# Editing a nanobody against a GspG-like protein

The surface this nanobody covers is mostly one face of a helix, where hydrophobic side chains surround an arginine, with a short lysine-rich stretch alongside. It belongs to a type II secretion system protein GspG C-terminal domain-containing protein from Verrucomicrobiota. Every structure and binding outcome here is a computed prediction, untested by experiment.

Target sequence: MRTLLLLALLVAALPGCKKRPAPEAPASVQPATPPDPQRDLAELSMAVRAYYLSQGKHPATLDDLVQARCIYRLPTAPPGKKYAIDAKKLEAVLVDQ

Starting nanobody: QVQLVESGGGLVQAGGSLRLSCAASGFTLSTALTYWYRQAPGKEREWVAAISSGNGITRYADSVKGRFTISRDNAKNTVYLQMNSLKPEDTAVYYCNVMIISPGGSFSSYWGQGTQVTVSA

In silico complex, binder last:
Amino acid sequence: MRTLLLLALLVAALPGCKKRPAPEAPASVQPATPPDPQRDLAELSMAVRAYYLSQGKHPATLDDLVQARCIYRLPTAPPGKKYAIDAKKLEAVLVDQ
Amino acid sequence: QVQLVESGGGLVQAGGSLRLSCAASGFTLSTALTYWYRQAPGKEREWVAAISSGNGITRYADSVKGRFTISRDNAKNTVYLQMNSLKPEDTAVYYCNVMIISPGGSFSSYWGQGTQVTVSA
């Protein structure tokens, strides 16, 4: 008498921003690059656009971009500044902290 | 070499229609994320419409929803923006933007030269 079975677990693939591999385990000793707001804003803005297109909503936090694999890691902002999202432009902006 | 060539802009009366084209070469559009932006004189650039890779999920800014339609013809490697019920406030240079995933997993972004749309009252 065999029972069971089974249930096929259907994992609904959430539409992600893209199917990149998970980030590698962090290299704990790798040095951070200095802030470069022009490059960093461009990369963050591409992540915001990709996130919105795939998810149909704006990210609630910048960490949502990493969790959806739209960016590998968040860049460091210059001192006294932070990155934020401009929803109307689908872009990242640099603002005072 | 990635190239985007926009066309189809022009002068049209309010209530009229135009279809913009963004013809791509050097990559396959169905694997890219494509956006239309516009910039009117003296204003900041604003997003208008987007179409995803693969299935072609579409999104629109509220100001154009119901009037504009983005579509892609994979055989012609071209994205379109059909603009209906045009208003003078739609007057702008319209830009095509694509985002392509590089082999290393990051995005690269490319812009076309823009095409002027002028809507007269």
């Amino acid at each position: 008498m065999r029972t069971l079975l089974l249930l096929a677990l259907l994992v609904a693939a959430l539409p992600g921003c893209k199917k990149r591999p998970a980030p590698e385990a962090p290299a704990s000793v790798q040095p951070a690059t200095p802030p470069d707001p022009q490059r960093d804003l461009a990369e963050l803005s591409m992540a915001v656009r990709a996130y919105y297109l795939s998810q149909g909503k704006h990210p609630a936090t910048l960490d949502d971009l990493v969790q959806a694999r739209c960016i590998y890691r968040l860049p460091t902002a210059p001192p006294g500044k932070k990155y934020a999202i401009d929803a109307k432009k689908l872009e990242a902006v640099l603002v005072d902290q | 070499q990635v190239q985007l060539v926009e066309s189809g802009g022009g002068l049209v009366q309010a209530g009229g229609s135009l279809r913009l084209s963004c013809a791509a070469s050097g990559f396959t559009l169905s694997t890219a994320l494509t956006y239309w932006y516009r910039q009117a004189p003296g204003k900041e650039r604003e997003w208008v419409a987007a179409i995803s890779s693969g299935n072609g999920i579409t999104r629109y800014a509220d100001s154009v929803k119901g009037r504009f339609t983005i579509s892609r013809d994979n055989a012609k490697n071209t994205v379109y923006l059909q603009m209906n019920s045009l208003k003078p406030e739609d007057t702008a240079v319209y830009y095509c933007n694509v985002m392509i995933i590089s082999p290393g997993g990051s995005f690269s972004s490319y812009w076309g030269q823009g095409t002027q749309v002028t809507v007269s009252a």

Residues are numbered sequentially along each chain, without an antibody numbering scheme. Each mutant carries one edit to the binder and is compared with the current lead, initially the starting design.

## 1. Serine in place of Ala50

The binder's Ala50, in CDR2, rests against target Leu53. Can the serine mutant out-bind the current lead?

No, it is predicted to fall short. Ser50 only grazes target Lys88, the binder repositions, and its Tyr35 also loses Leu53. A hydroxyl probably suits this hydrophobic spot less well than a plain methyl group.

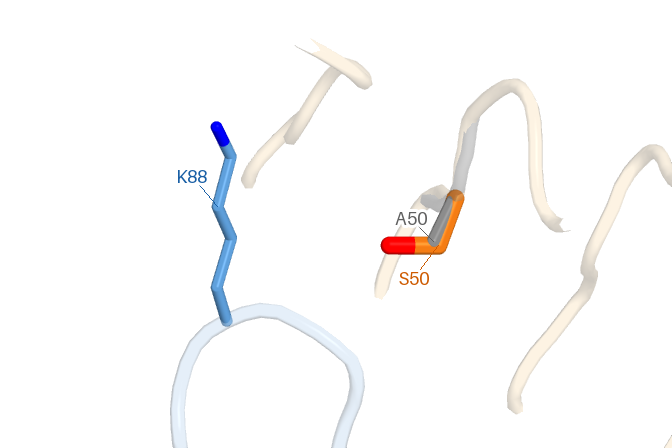
Serine in place of Ala50 with target Lys88, showing the old side chain in gray, the new one in orange and the target in blue. The close-ups each come from a single predicted structure, whose polar contacts are dashed; the text counts only contacts that most of the models share.

## 2. Asparagine in place of Gly104

Gly104, in the binder's CDR3, has no lasting contact with the target. What impact does asparagine have on binding strength?

Predicted strength is essentially unaffected. Asn104 finds no steady partner either, so its amide seems to add nothing.

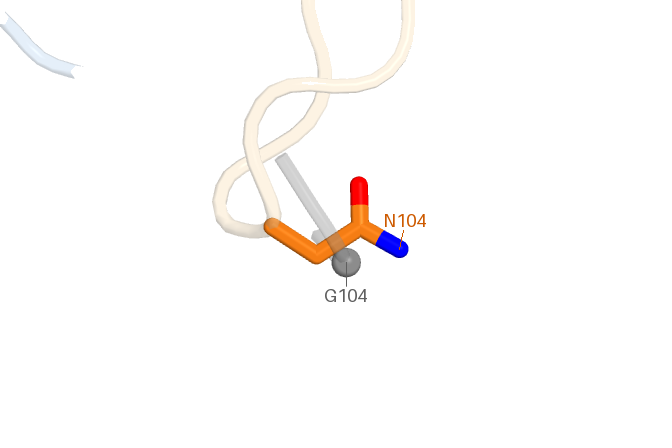
Asparagine in place of Gly104, with no target residue near enough to draw.

## 3. Isoleucine in place of Leu33

Leu33, in the binder's CDR1, lies against target Ala50 and Leu53. Is complex formation favored or disfavored by isoleucine?

It is strongly disfavored in the prediction, which yields no reliable placement of the binder. Isoleucine is as large as leucine but branches nearer the backbone, so shape may matter here as much as hydrophobicity.

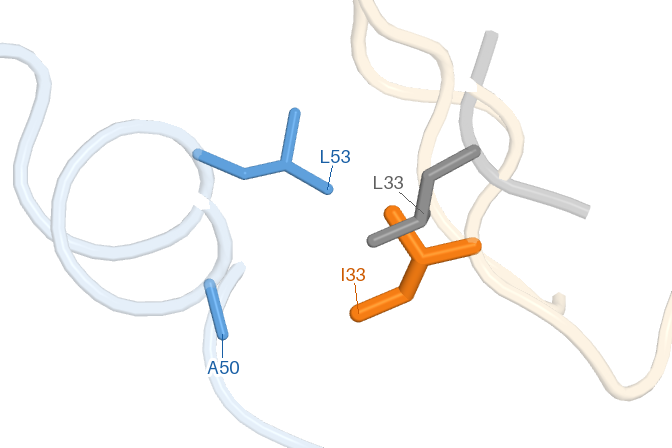
Isoleucine in place of Leu33, with target Ala50 and Leu53.

## 4. Glutamine in place of Met99

The binder's Met99, in CDR3, covers target Met46, Arg49 and Ala50. Does glutamine make the nanobody bind better?

No, it is predicted to bind worse. Gln99 still touches target Met46 and hydrogen-bonds to its backbone and to Arg49, but leaves Ala50. The new bonds apparently do not repay the loss of nonpolar packing.

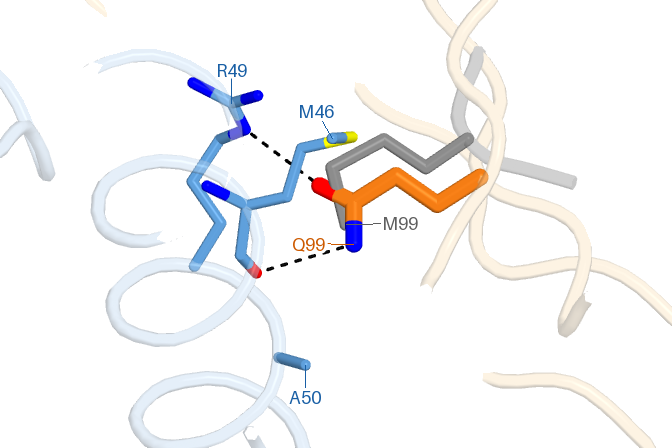
Glutamine in place of Met99, with target Met46, Arg49 and Ala50.

## 5. Aspartate in place of Asn97

Asn97, at the base of the binder's CDR3, just brushes target Arg49. Can the aspartate mutant beat the current lead?

No, it is predicted to fall far short, and no dependable complex emerges. Although an acid could pair with arginine, a charge in this probably sheltered position may cost more than it returns.

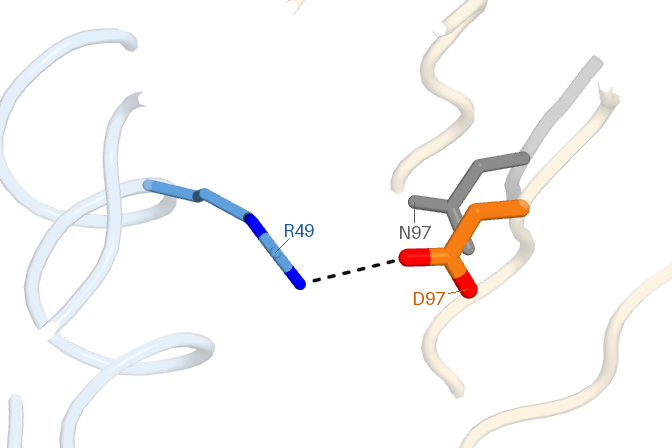
Aspartate in place of Asn97, with target Arg49.

## 6. Isoleucine in place of Arg59

The binder's Arg59, in CDR2, stretches over target Tyr52, Leu53 and Gly56 and hydrogen-bonds to the Leu53 backbone. How does isoleucine affect binding strength?

Predicted strength barely changes, and arginine stays. The binder settles differently, with Ile59 against target Arg49, Tyr52, Leu53 and Leu90, while its Tyr35 and Tyr37 lose contacts with Arg49. Gains and losses seem to cancel.

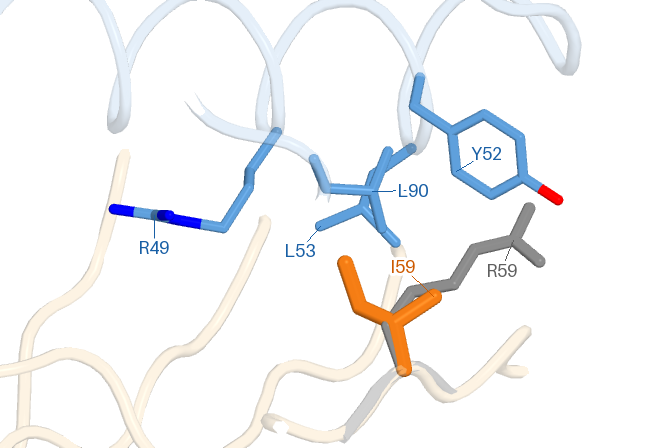
Isoleucine in place of Arg59, with target Arg49, Tyr52, Leu53 and Leu90.

## 7. Tryptophan in place of Arg59

Binder Arg59 still lies along target Tyr52, Leu53 and Gly56. Does tryptophan favor or disfavor the complex?

The prediction disfavors it heavily and cannot place the binder with confidence. A broad, rigid ring may not fit where a flexible chain does.

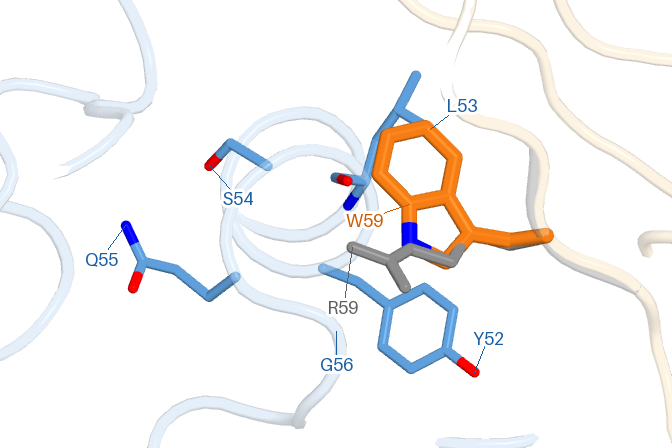
Tryptophan in place of Arg59, with target Tyr52 through Gly56.

## 8. Proline in place of Gly105

The backbone of binder Gly105, in CDR3, hydrogen-bonds to target Arg20. Does proline improve binding?

No, predicted binding is much worse, with no trustworthy arrangement of the two chains. Proline restricts the backbone and lacks an amide hydrogen, so it may forbid a loop shape that glycine allows.

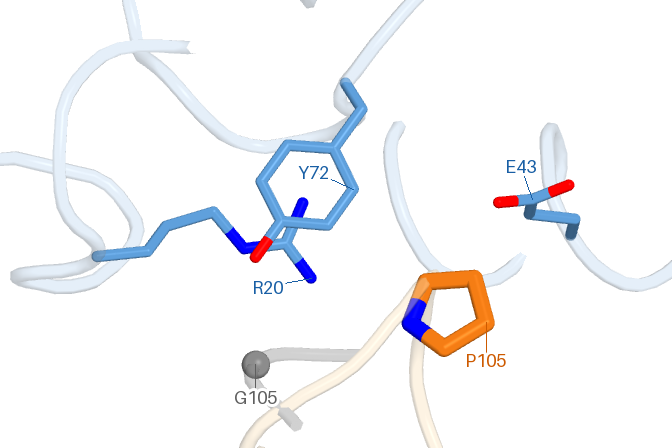
Proline in place of Gly105, with target Arg20, Glu43 and Tyr72.

## 9. Alanine in place of Ser52

The binder's Ser52, in CDR2, sits against target Leu53. Can the alanine mutant outdo the current lead?

No, the prediction is a tie, and serine stays. Ala52 keeps the Leu53 contact, suggesting that the hydroxyl is dispensable. Elsewhere, binder Trp47 and Ile101 reach target Lys88 and Lys19, respectively, without evident benefit.

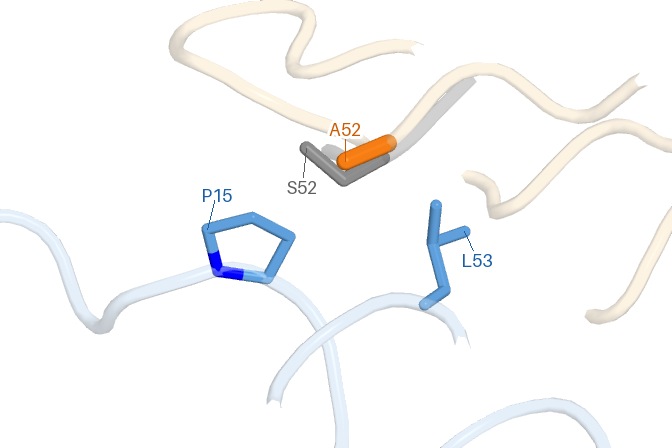
Alanine in place of Ser52, with target Pro15 and Leu53.

## 10. Arginine in place of Ser106

Ser106, in the binder's CDR3, makes only glancing contact with target Arg20. What does arginine do to binding strength?

Predicted strength increases, and this mutant becomes the current lead. Arg106 forms a salt bridge with target Glu43. Its length and positive charge probably let it use an acid that serine cannot reach.

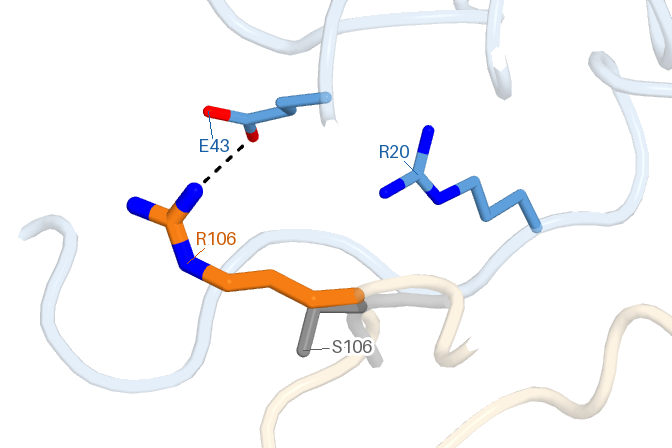
Arginine in place of Ser106, with target Arg20 and Glu43.

## 11. Arginine in place of Ile101

The binder's Ile101, also in CDR3, skims target Pro21. Is complex formation helped or hindered by arginine?

It is predicted to be helped, and the current lead now carries both arginines. Arg101 hydrogen-bonds to the backbone of target Arg69, while binder Gly105 loses its bond to Arg20. A long donor reaching a backbone carbonyl appears to be the better bargain.

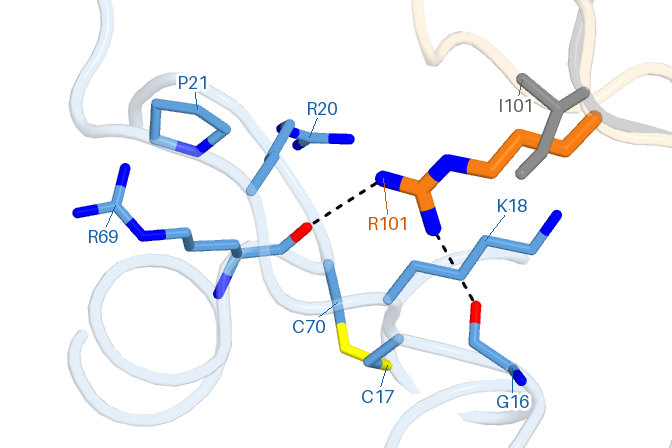
Arginine in place of Ile101, with target residues including Arg20, Pro21, Arg69 and Cys70.

## 12. Tyrosine in place of Ile51

Ile51, in the binder's CDR2, has only marginal contact with target Leu53. Does tyrosine make the nanobody bind better?

No, modelled binding weakens. Tyr51 hardly reaches Leu53 either, and binder Tyr35 loses its contact with that leucine. This position usually faces the nanobody's core, so extra bulk may disturb its neighbors.

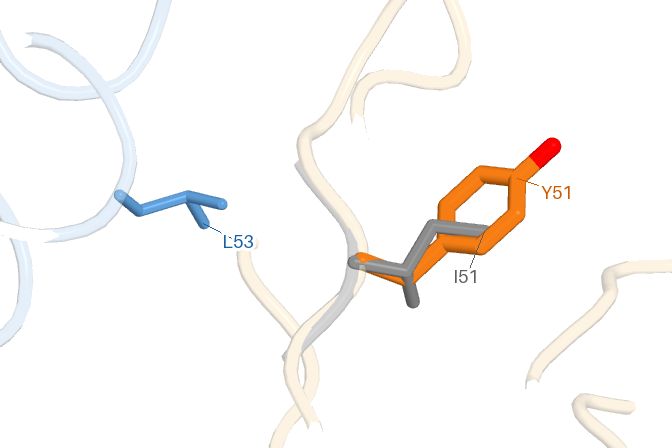
Tyrosine in place of Ile51, with target Leu53.

## 13. Tryptophan in place of Arg101

Binder Arg101 donates a hydrogen bond to the backbone of target Arg69. Can the tryptophan mutant out-bind the current lead?

No, it is expected to fall short. Trp101 leans on target Arg20, and the Arg69 bond is gone. Together with the original isoleucine, this suggests that polar reach is worth more here than hydrophobic bulk.

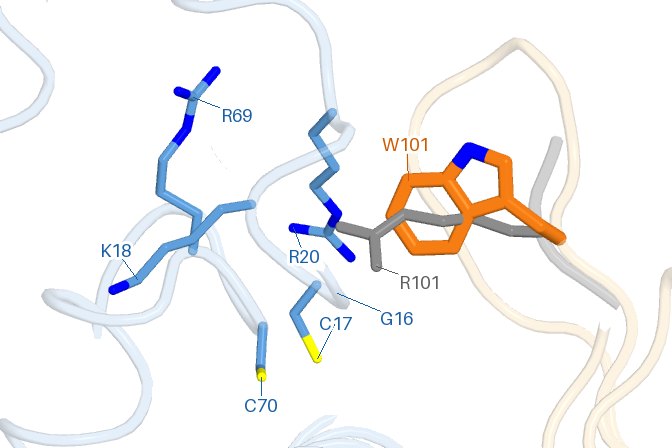
Tryptophan in place of Arg101, with target residues including Arg20, Arg69 and Cys70.

## 14. Arginine in place of Ser52

Binder Ser52 remains nestled against target Leu53. What impact does arginine have on binding strength?

Predicted strength drops sharply. Arg52 keeps Leu53, adds target Ser54 and hydrogen-bonds to its backbone, so the contacts alone do not explain the drop. Since serine and alanine both serve, the site may need a small, uncharged residue.

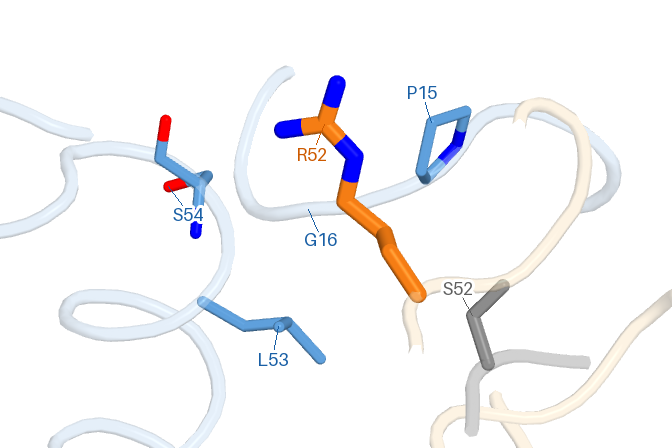
Arginine in place of Ser52, with target Pro15, Gly16, Leu53 and Ser54.

## 15. Tryptophan in place of Tyr35

The binder's Tyr35, in CDR1, lies against target Arg49 and Leu53 and hydrogen-bonds to the Arg49 backbone. Is the complex favored or disfavored by tryptophan?

It is favored in the prediction, and the edit joins the current lead. Trp35 gives up the hydrogen bond but spans target Arg49, Leu53 and Leu90. Binder Tyr37 now hydrogen-bonds to Arg49 and releases the Lys89 backbone, while binder Arg45 loses its salt bridge to target Glu91. The wider ring probably fills the space between helix and strand well enough to outweigh these losses.

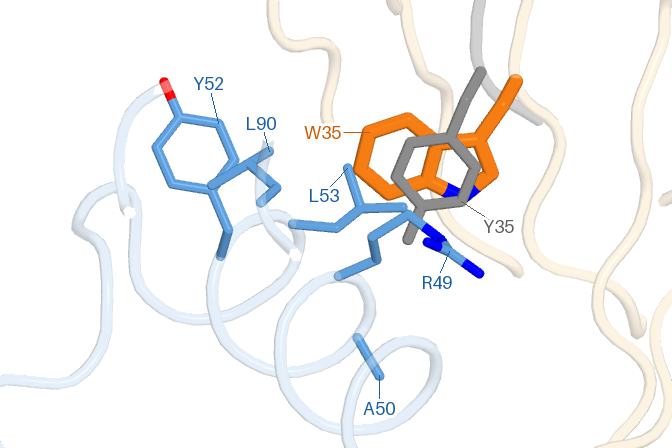
Tryptophan in place of Tyr35, with target Arg49, Ala50, Tyr52, Leu53 and Leu90.

## 16. Valine in place of Leu33

Binder Leu33 still meets target Ala50 and Leu53. Does valine improve binding?

No, predicted binding is far worse. Val33 retains only Leu53, the nanobody shifts, and its own Ala50 loses target Leu53. New contacts from binder Tyr37 and Asn97 to target Arg49 do not compensate. Valine, like isoleucine, branches next to the backbone, which suggests that leucine's shape is needed.

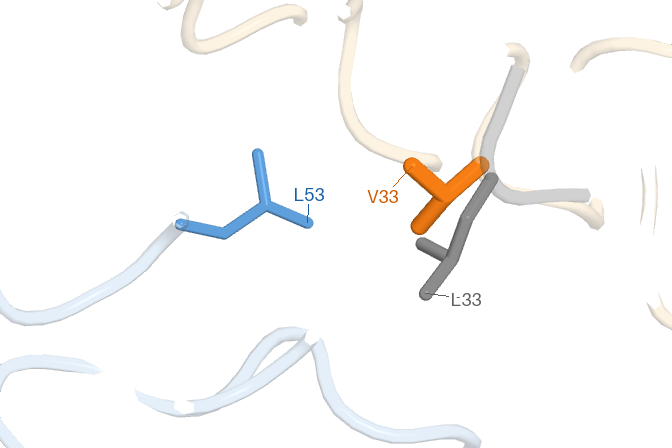
Valine in place of Leu33, with target Leu53.

## 17. Threonine in place of Gly104

Binder Gly104 still has no steady target partner. Can the threonine mutant surpass the current lead?

No, it is predicted to tie, and glycine stays. Like asparagine, threonine makes no lasting contact, so this position probably contributes little to the interface.

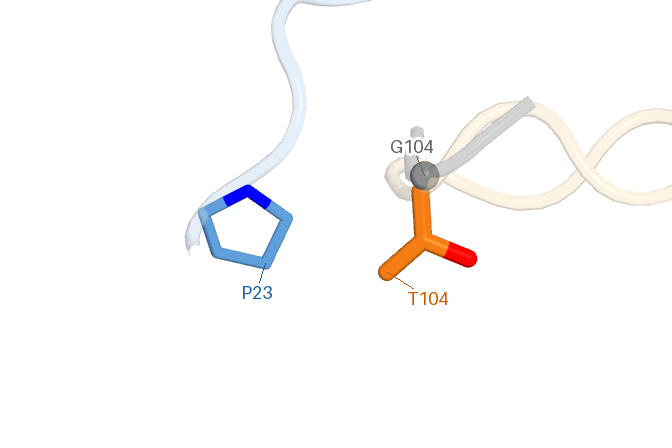
Threonine in place of Gly104, with target Pro23.

## 18. Tyrosine in place of Arg59

Binder Arg59 continues to cover target Tyr52, Leu53 and Gly56 and bond to the Leu53 backbone. How does tyrosine affect binding strength?

Predicted strength decreases. Tyr59 keeps all those contacts, and binder Met99 gains target Ala50, but binder Ser52 loses Leu53. The cause is unclear, though both aromatic edits here do worse while isoleucine ties, hinting that rings fit poorly.

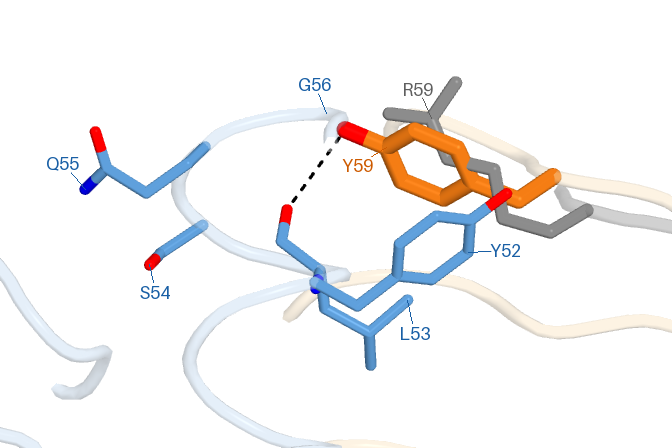
Tyrosine in place of Arg59, with target Tyr52 through Gly56.

## What this target wants

The best design is mutant 15, with tryptophan in place of Tyr35, arginine in place of Ile101 and arginine in place of Ser106. It is predicted to bind far better than the start, through a confidently modelled interface.

Final sequence: QVQLVESGGGLVQAGGSLRLSCAASGFTLSTALTWWYRQAPGKEREWVAAISSGNGITRYADSVKGRFTISRDNAKNTVYLQMNSLKPEDTAVYYCNVMIRSPGGRFSSYWGQGTQVTVSA

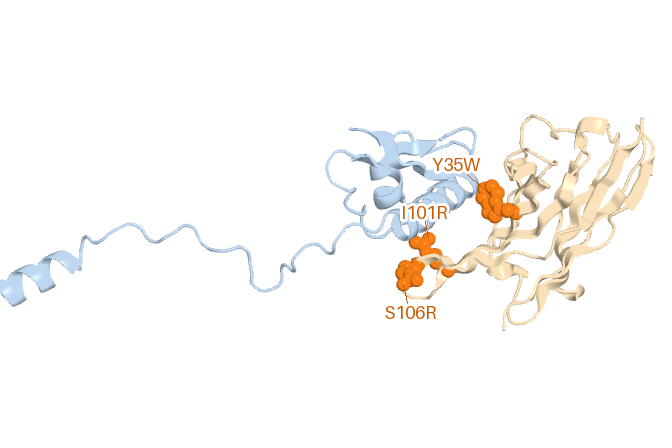
The whole final complex, with the target in pale blue, the binder in pale orange and the changed side chains as orange spheres.

The predictions favor close packing around target Leu53. On the binder, that means leucine at 33, tryptophan at 35, alanine at 50 and a small residue at 52. Arg59 covers the end of the helix, where isoleucine is also tolerated. Binder Met99 and Phe107 give target Met46 nonpolar company. From the framework, Trp47 meets target Tyr52 and Leu90, Tyr37 bonds to Arg49, and Glu44 pairs with Lys89.

At the rim, the predictions favor long, positively charged side chains in CDR3. Binder Arg101 reaches the backbone of target Arg69. Arg106 pairs with target Glu43 when introduced, although that bridge is not among the final model's main contacts. Binder position 104 appears indifferent.

The predictions disfavor isoleucine or valine at binder position 33, polar replacements at 50 and 99, tyrosine at 51, arginine at 52, aromatic rings at 59 and 101, aspartate at 97 and proline at 105. Near the center of this surface, fit appears to count for more than extra hydrogen bonds.